Scientist: A phenylalanine sits at the end of a helix in this site, right beside a glutamate. It belongs to an acyl-CoA transferase from Gammaproteobacteria.

The target sequence is: MHPQRVVVVPRSRFRVLSTYLMLVSASIFAEQAPIPAEAPIPIVPSETRFEPSANGYVARIELNSPEEIRRALLRAEEFHSRFPSQSAEAPLAMVLHGPEVAIFLKENYAEHKDIVDLAARLSAFELIDIKVCRTRMGVLGRAPTELVPFVGTVPFGPLEIDRLLKQEKFVYF

The starting minibinder, 77 residues long, is: MSEEKKEEYRETLETQRKFIKEAIKKIENYIEILKELAALGGDGKEEYKKLEKKYKKFLKSVKKVLEVYNEMLEELQ

The predicted pose of the binder on its target:
Amino acid sequence: MHPQRVVVVPRSRFRVLSTYLMLVSASIFAEQAPIPAEAPIPIVPSETRFEPSANGYVARIELNSPEEIRRALLRAEEFHSRFPSQSAEAPLAMVLHGPEVAIFLKENYAEHKDIVDLAARLSAFELIDIKVCRTRMGVLGRAPTELVPFVGTVPFGPLEIDRLLKQEKFVYF
Amino acid sequence: MSEEKKEEYRETLETQRKFIKEAIKKIENYIEILKELAALGGDGKEEYKKLEKKYKKFLKSVKKVLEVYNEMLEELQ
């Protein structure tokens, strides 16, 4: 028996590689996240919330409230933390089309700091894609440039949600 | 080491290097977002500057990892 040896990597290069791979993984999911709400986060069994057969997941936002958005972001964070292999293959989306889009206006940042900080980190690492409805922005008299930098837009939010559900075969999460 | 095993090893290194390059881009993007959030003001401005500095240091370290992968792949040519 002669197991093939991996190309010899100097000890200093190996330690650098191991440290950085661990730091990259830890920084995506770890201590630098905004402090979550003190309320218990519901524990969802792996078999029921994020079915592997879905092509992706779109957040269910029905009350247009900051708490719904926060909880959806926390569910997305939990999904990526607990199921990194499955989450790498399944896009998560949030499409906002009611008055709650104002949460992501730069001028309202101080009021919604905890939500926006969490959304910023998840968006920067591509763990969720957040878009707002341009039609709603028009109703508010606001331009897309007034949004925080990591939030995109779609022409009409309800149509995008329908497209995700019916054409892309996304399911709600 | 056989040519088949050397080729498999090279492909593994190339895949890992691609992941590292993608991570660098995501870290750079987050640093820019942190700068913009800090500029919006509020009670957390000092926290964002500290966090930005931490991720800049982390980015420098990850770029050193990329250099090691570049060197290993050059040695396999």

Colleague: That is the target's F125, and the binder's first helix rests K26, I27 and Y30 against it. The second helix reaches target residues from Y109 to R13. All the structures and binding effects we discuss are computed, not measured.

Scientist: In the binder's first helix, Y9 grazes target V9 and K25 has no steady partner. Would you keep a Y9M, K25R design or drop it?

Colleague: Keep it; predicted binding improves, so it becomes the running best. M9 makes no lasting contact, but R25 forms a salt bridge with target E126, and binder I20 meets target L21. The bridge is the likelier cause, though the substitutions come together.

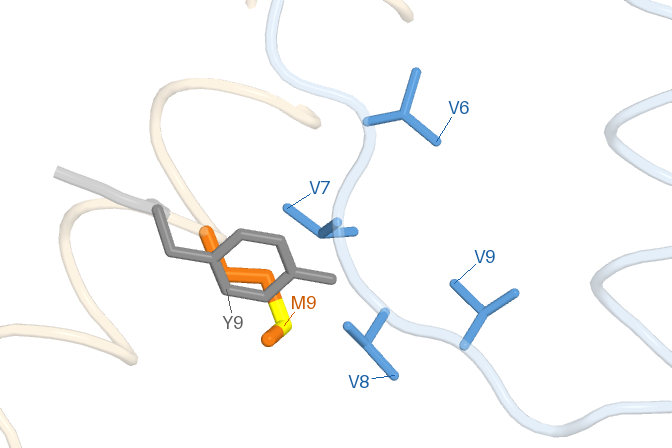
Y9M near target V6 to V9, with the old side chain gray, the new one orange and target residues blue. The close-ups each come from a single predicted structure, whose polar contacts are dashed; the text counts only contacts that most of the models share.

Scientist: Binder I20 lies on target L21, and second-helix F58 on target V24 and S27. If we make I20W and F58L, do we lose affinity?

Colleague: Yes, predicted affinity falls sharply. No reliable pose emerges. Tryptophan may crowd this largely hydrophobic surface, or leucine may cover too little of it.

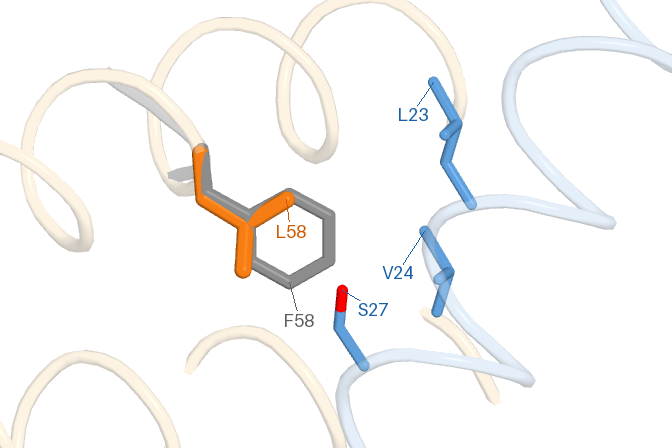
F58L laid onto the earlier pose, beside target L23, V24 and S27.

Scientist: First-helix N29 brushes target A124, while second-helix K54 holds nothing. Do N29S and K54R hurt binding?

Colleague: No, modelled binding is essentially unchanged, and the running best stands. The pose shifts, with S29 skimming target A124 and R54 just reaching target E31. Such faint contacts probably add little.

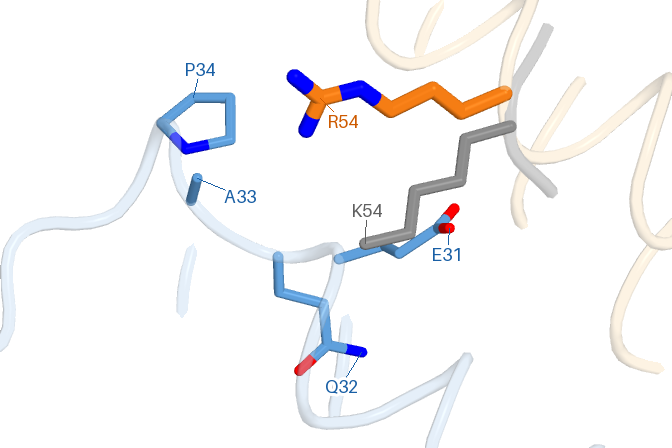
K54R near target E31, Q32, A33 and P34.

Scientist: In the first helix, L13 has no steady contact, while K26 rests on target F125 and pairs with E126. Would you keep L13Y with K26R?

Colleague: Drop them; predicted binding suffers. Y13 finds no partner. R26 keeps the salt bridge and hydrogen-bonds to the F125 backbone, but the pose moves, bringing binder E22 near target E126 and losing packing at target Y20, L21 and V24. Repulsion and looser packing may outweigh the new bond.

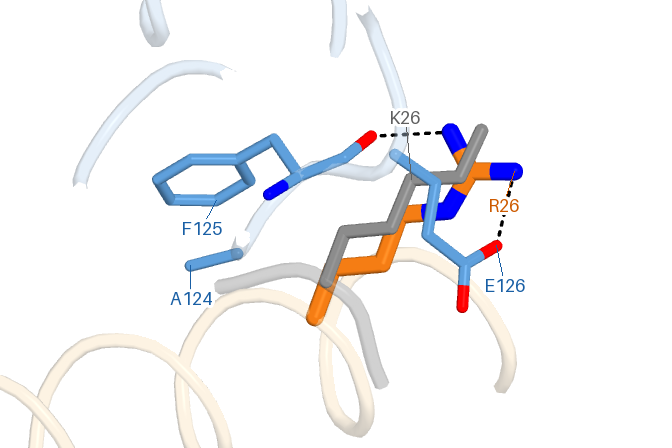
K26R beside target A124, F125 and E126.

Scientist: Binder N29 grazes target A124, and L40, late in the first helix, lies against target K106 and Y109. Do we lose affinity with N29K and L40F?

Colleague: Yes, computed affinity falls. K29 settles on A124 and F40 adds target V148, but the binder shifts and its I20, F58 and V62 lose contacts at target L21 and V24. The local gains seem to cost fit elsewhere.

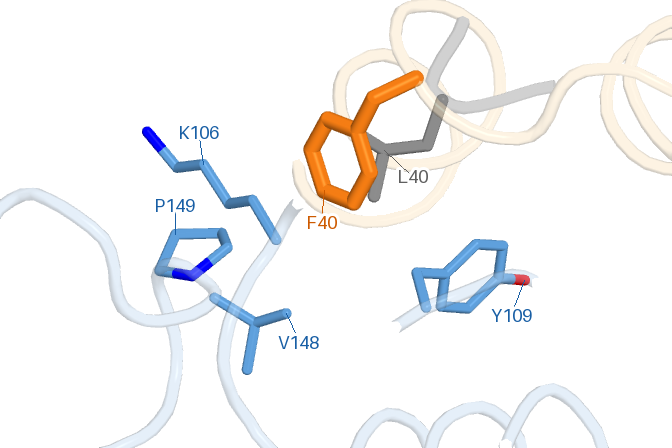
L40F among target K106, Y109, V148 and P149.

Scientist: First-helix I27 now only brushes target F125, and E36 sits on target P149. Do I27F and E36F hurt binding?

Colleague: No, it is predicted to stay about level, and neither is carried forward. F27 covers target I28 and F125, while F36 spans target K106, V148 and P149. Binder L40 and Y48 lose contacts, which may cancel the benefit.

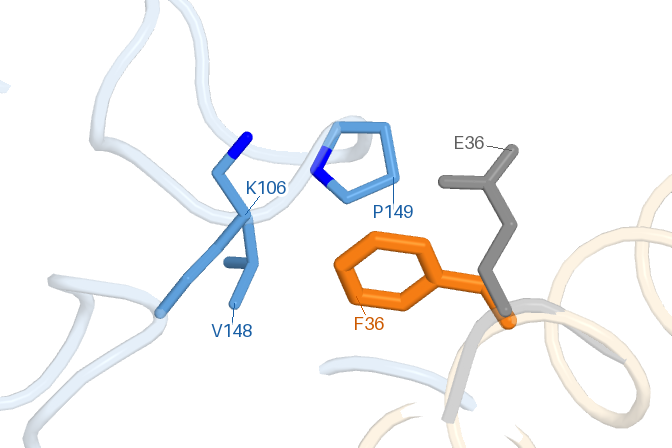
E36F beside target K106, V148 and P149.

Scientist: Binder M9 has no stable partner, and R25 bridges to target E126. Keep or drop M9A with R25H?

Colleague: Drop them; modelled binding suffers badly. A9 holds nothing, H25 scarcely reaches E126, and the pose shifts. Histidine is shorter than arginine and mostly uncharged, so I suspect the lost bridge.

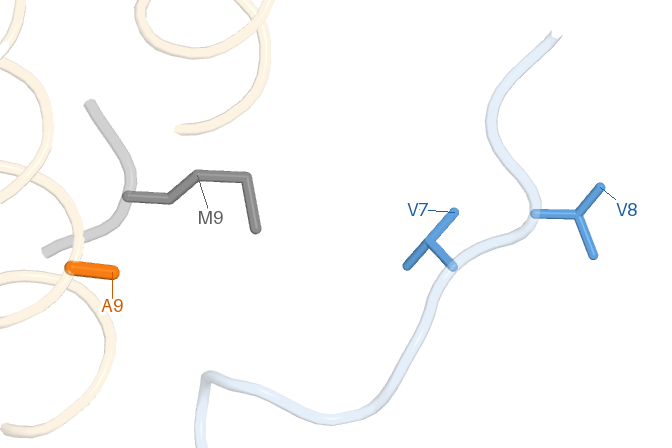
M9A near target V7 and V8.

Scientist: First-helix Q16 has no steady contact, whereas K26 engages target F125 and E126. If we make Q16V and K26W, do we lose affinity?

Colleague: Yes, expected affinity drops steeply. There is no trustworthy pose to inspect. Tryptophan cannot form lysine's salt bridge, and valine suits helices poorly, so either could contribute.

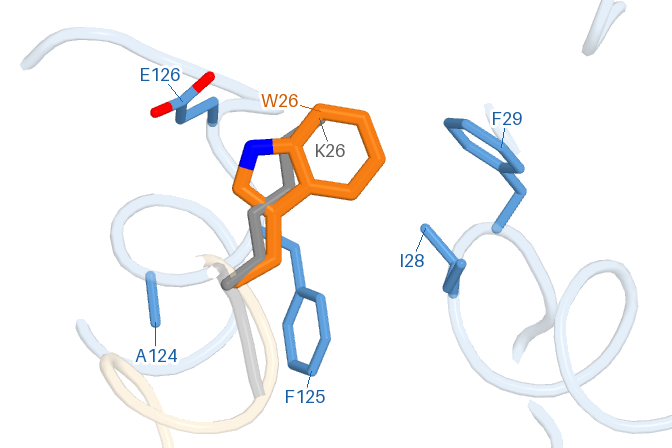
K26W laid onto the earlier pose, among target I28, F29, F125 and E126.

Scientist: Does K26G alone, removing that side chain from target F125 and E126, hurt binding?

Colleague: Yes, the predicted damage is large. G26 only grazes target A124 and F125, and although binder N29 hydrogen-bonds to the A124 backbone in the shifted pose, that doesn't compensate. Lysine probably supplies both packing and charge, and glycine may also loosen the helix.

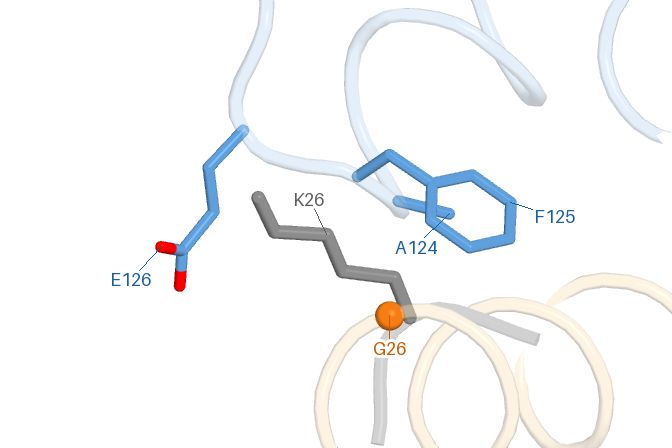
K26G beside target A124, F125 and E126.

Scientist: In the first helix, T12 lacks a partner and A23 just reaches target V24 and I28. Would you keep T12I with A23L?

Colleague: Keep them; computed binding improves, giving a new running best. I12 makes no steady contact, while L23 nestles against V24. Leucine plausibly fills hydrophobic space that alanine leaves open, although binder I20, V62 and M72 lose contacts and neither substitution is tested alone.

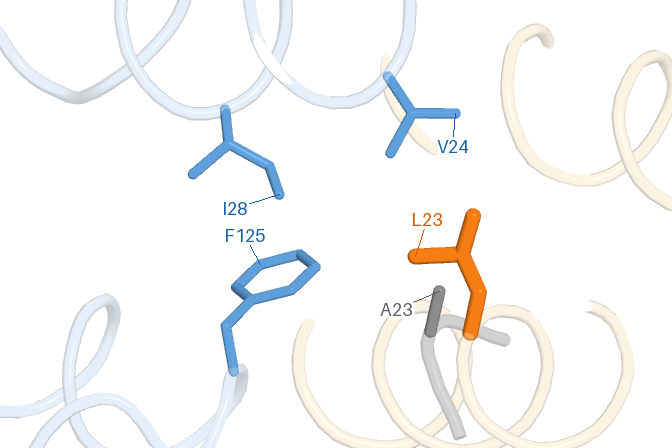
A23L among target V24, I28 and F125.

Scientist: Binder L23 now rests on target V24, and L37, farther along the helix, on target Y109. Do L23F and L37W cost affinity?

Colleague: Yes, a great deal in the prediction. No dependable pose forms. One or both rings may be too bulky for spaces that accommodate leucine.

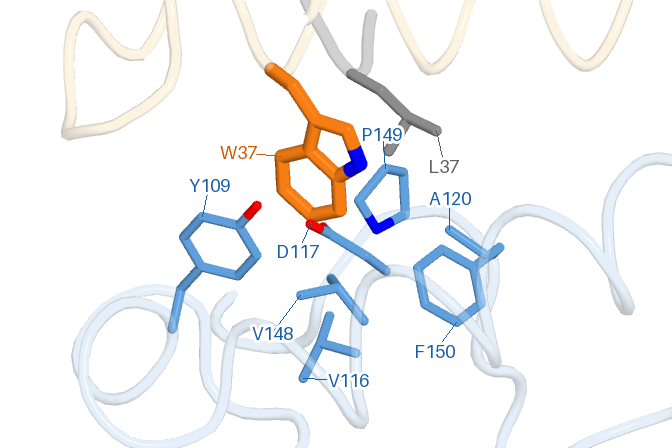
L37W laid onto the earlier pose, among target Y109, V116, A120 and F150.

Scientist: Binder R25 pairs with target E126, and K54 brushes target E31. Do R25K and K54R hurt binding?

Colleague: Yes, they hurt modelled binding. R54 gains a salt bridge to E31, but K25 loses hold of E126. Since K54R also appears in the neutral design with N29S, losing arginine at 25 is the likelier cause.

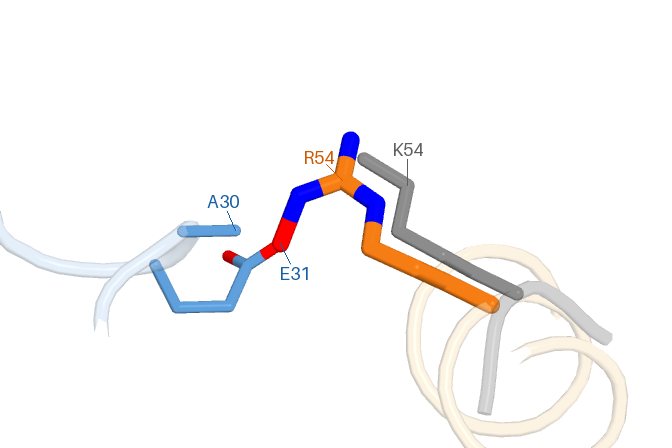
K54R near target A30 and E31.

Scientist: Binder M9 still holds nothing, and E36 lies on target P149. Keep or drop M9F with E36A?

Colleague: Either way; predicted binding hardly shifts, so the running best stays. F9 finds no steady partner and A36 only skims P149, suggesting that neither position contributes much.

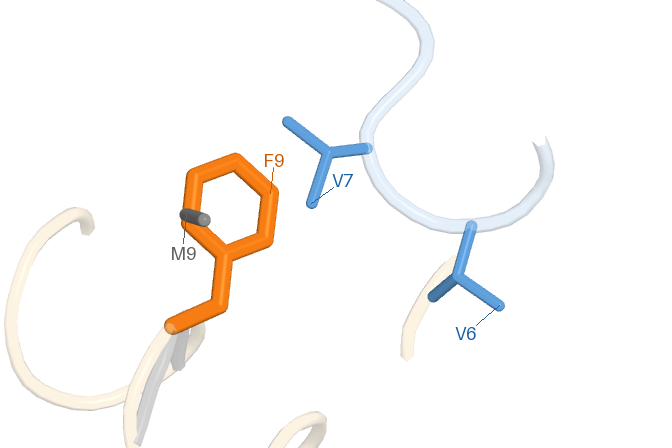
M9F near target V6 and V7, with the old binder laid onto the new pose.

Scientist: First-helix Y30 lies across target R121, A124 and F125, with E36 on target P149. If we make Y30W and E36F, do we lose affinity?

Colleague: No, computed affinity is kept, though neither is adopted. W30 adds target Q32, and F36 adds target K106 and V148. The pose moves and binder I27, L40 and Y48 lose contacts, so gains and losses may balance.

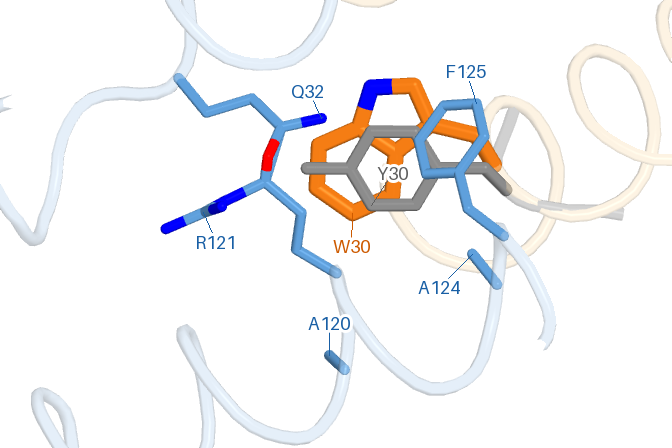
Y30W among target Q32, R121, A124 and F125.

Scientist: Second-helix Y48 hydrogen-bonds to target Y109, K113 and D117. Does Y48N hurt binding?

Colleague: No, it is predicted to help, and this becomes the running best. N48 keeps only the bond to Y109, while binder F58 gains target I28 and binder M72 regains target L17. The local contacts don't explain the improvement; perhaps a smaller side chain lets the helix seat better.

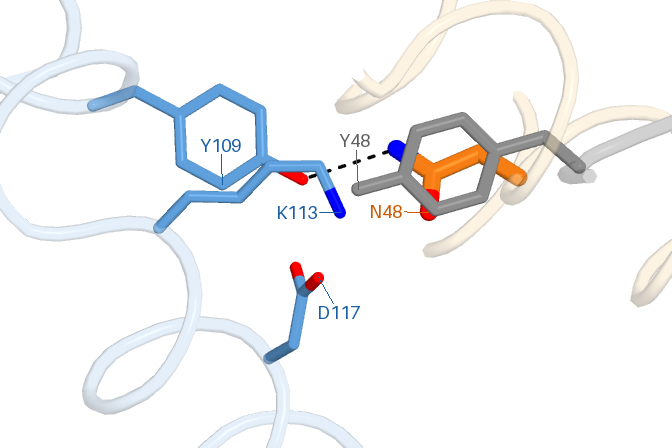
Y48N beside target Y109, K113 and D117.

Scientist: Which design comes out best overall?

Colleague: The one carrying Y9M, T12I, A23L, K25R and Y48N. It is predicted to bind far better than the start, with a confidently modelled interface.

Its sequence is: MSEEKKEEMREILETQRKFIKELIRKIENYIEILKELAALGGDGKEENKKLEKKYKKFLKSVKKVLEVYNEMLEELQ

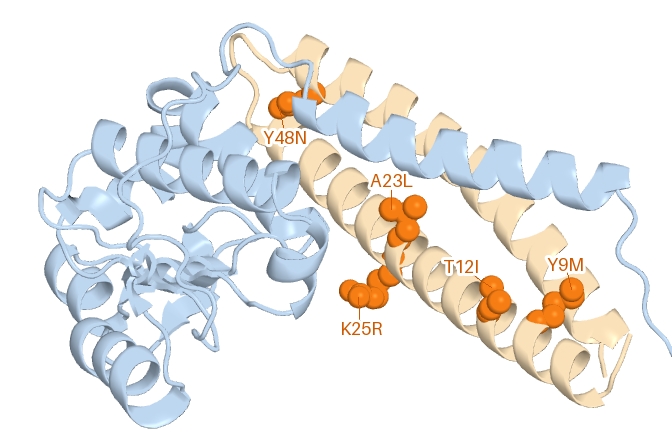
The final complex, with the target pale blue, the binder pale orange and side chains that differ from the start as orange spheres.

Scientist: So what does this target want from a binder?

Colleague: The predictions favor positive charge beside target F125 and E126: lysine at binder position 26 and, judging from paired substitutions, arginine at 25. They favor hydrophobic cover for target L21, V24 and I28 from binder I20, L23 and F58, with an aromatic at 30 over target A124 and F125. Around target Y109, they favor binder leucines at 37 and 40 and the small, polar asparagine at 48. Binder positions 9 and 36 look tolerant.

They argue against stripping the side chain from 26 and, less certainly, against bulky rings at 20, 23, 37 and 40. Extra contacts in one spot often come with lost packing in another, so judge each substitution by the fit of both helices.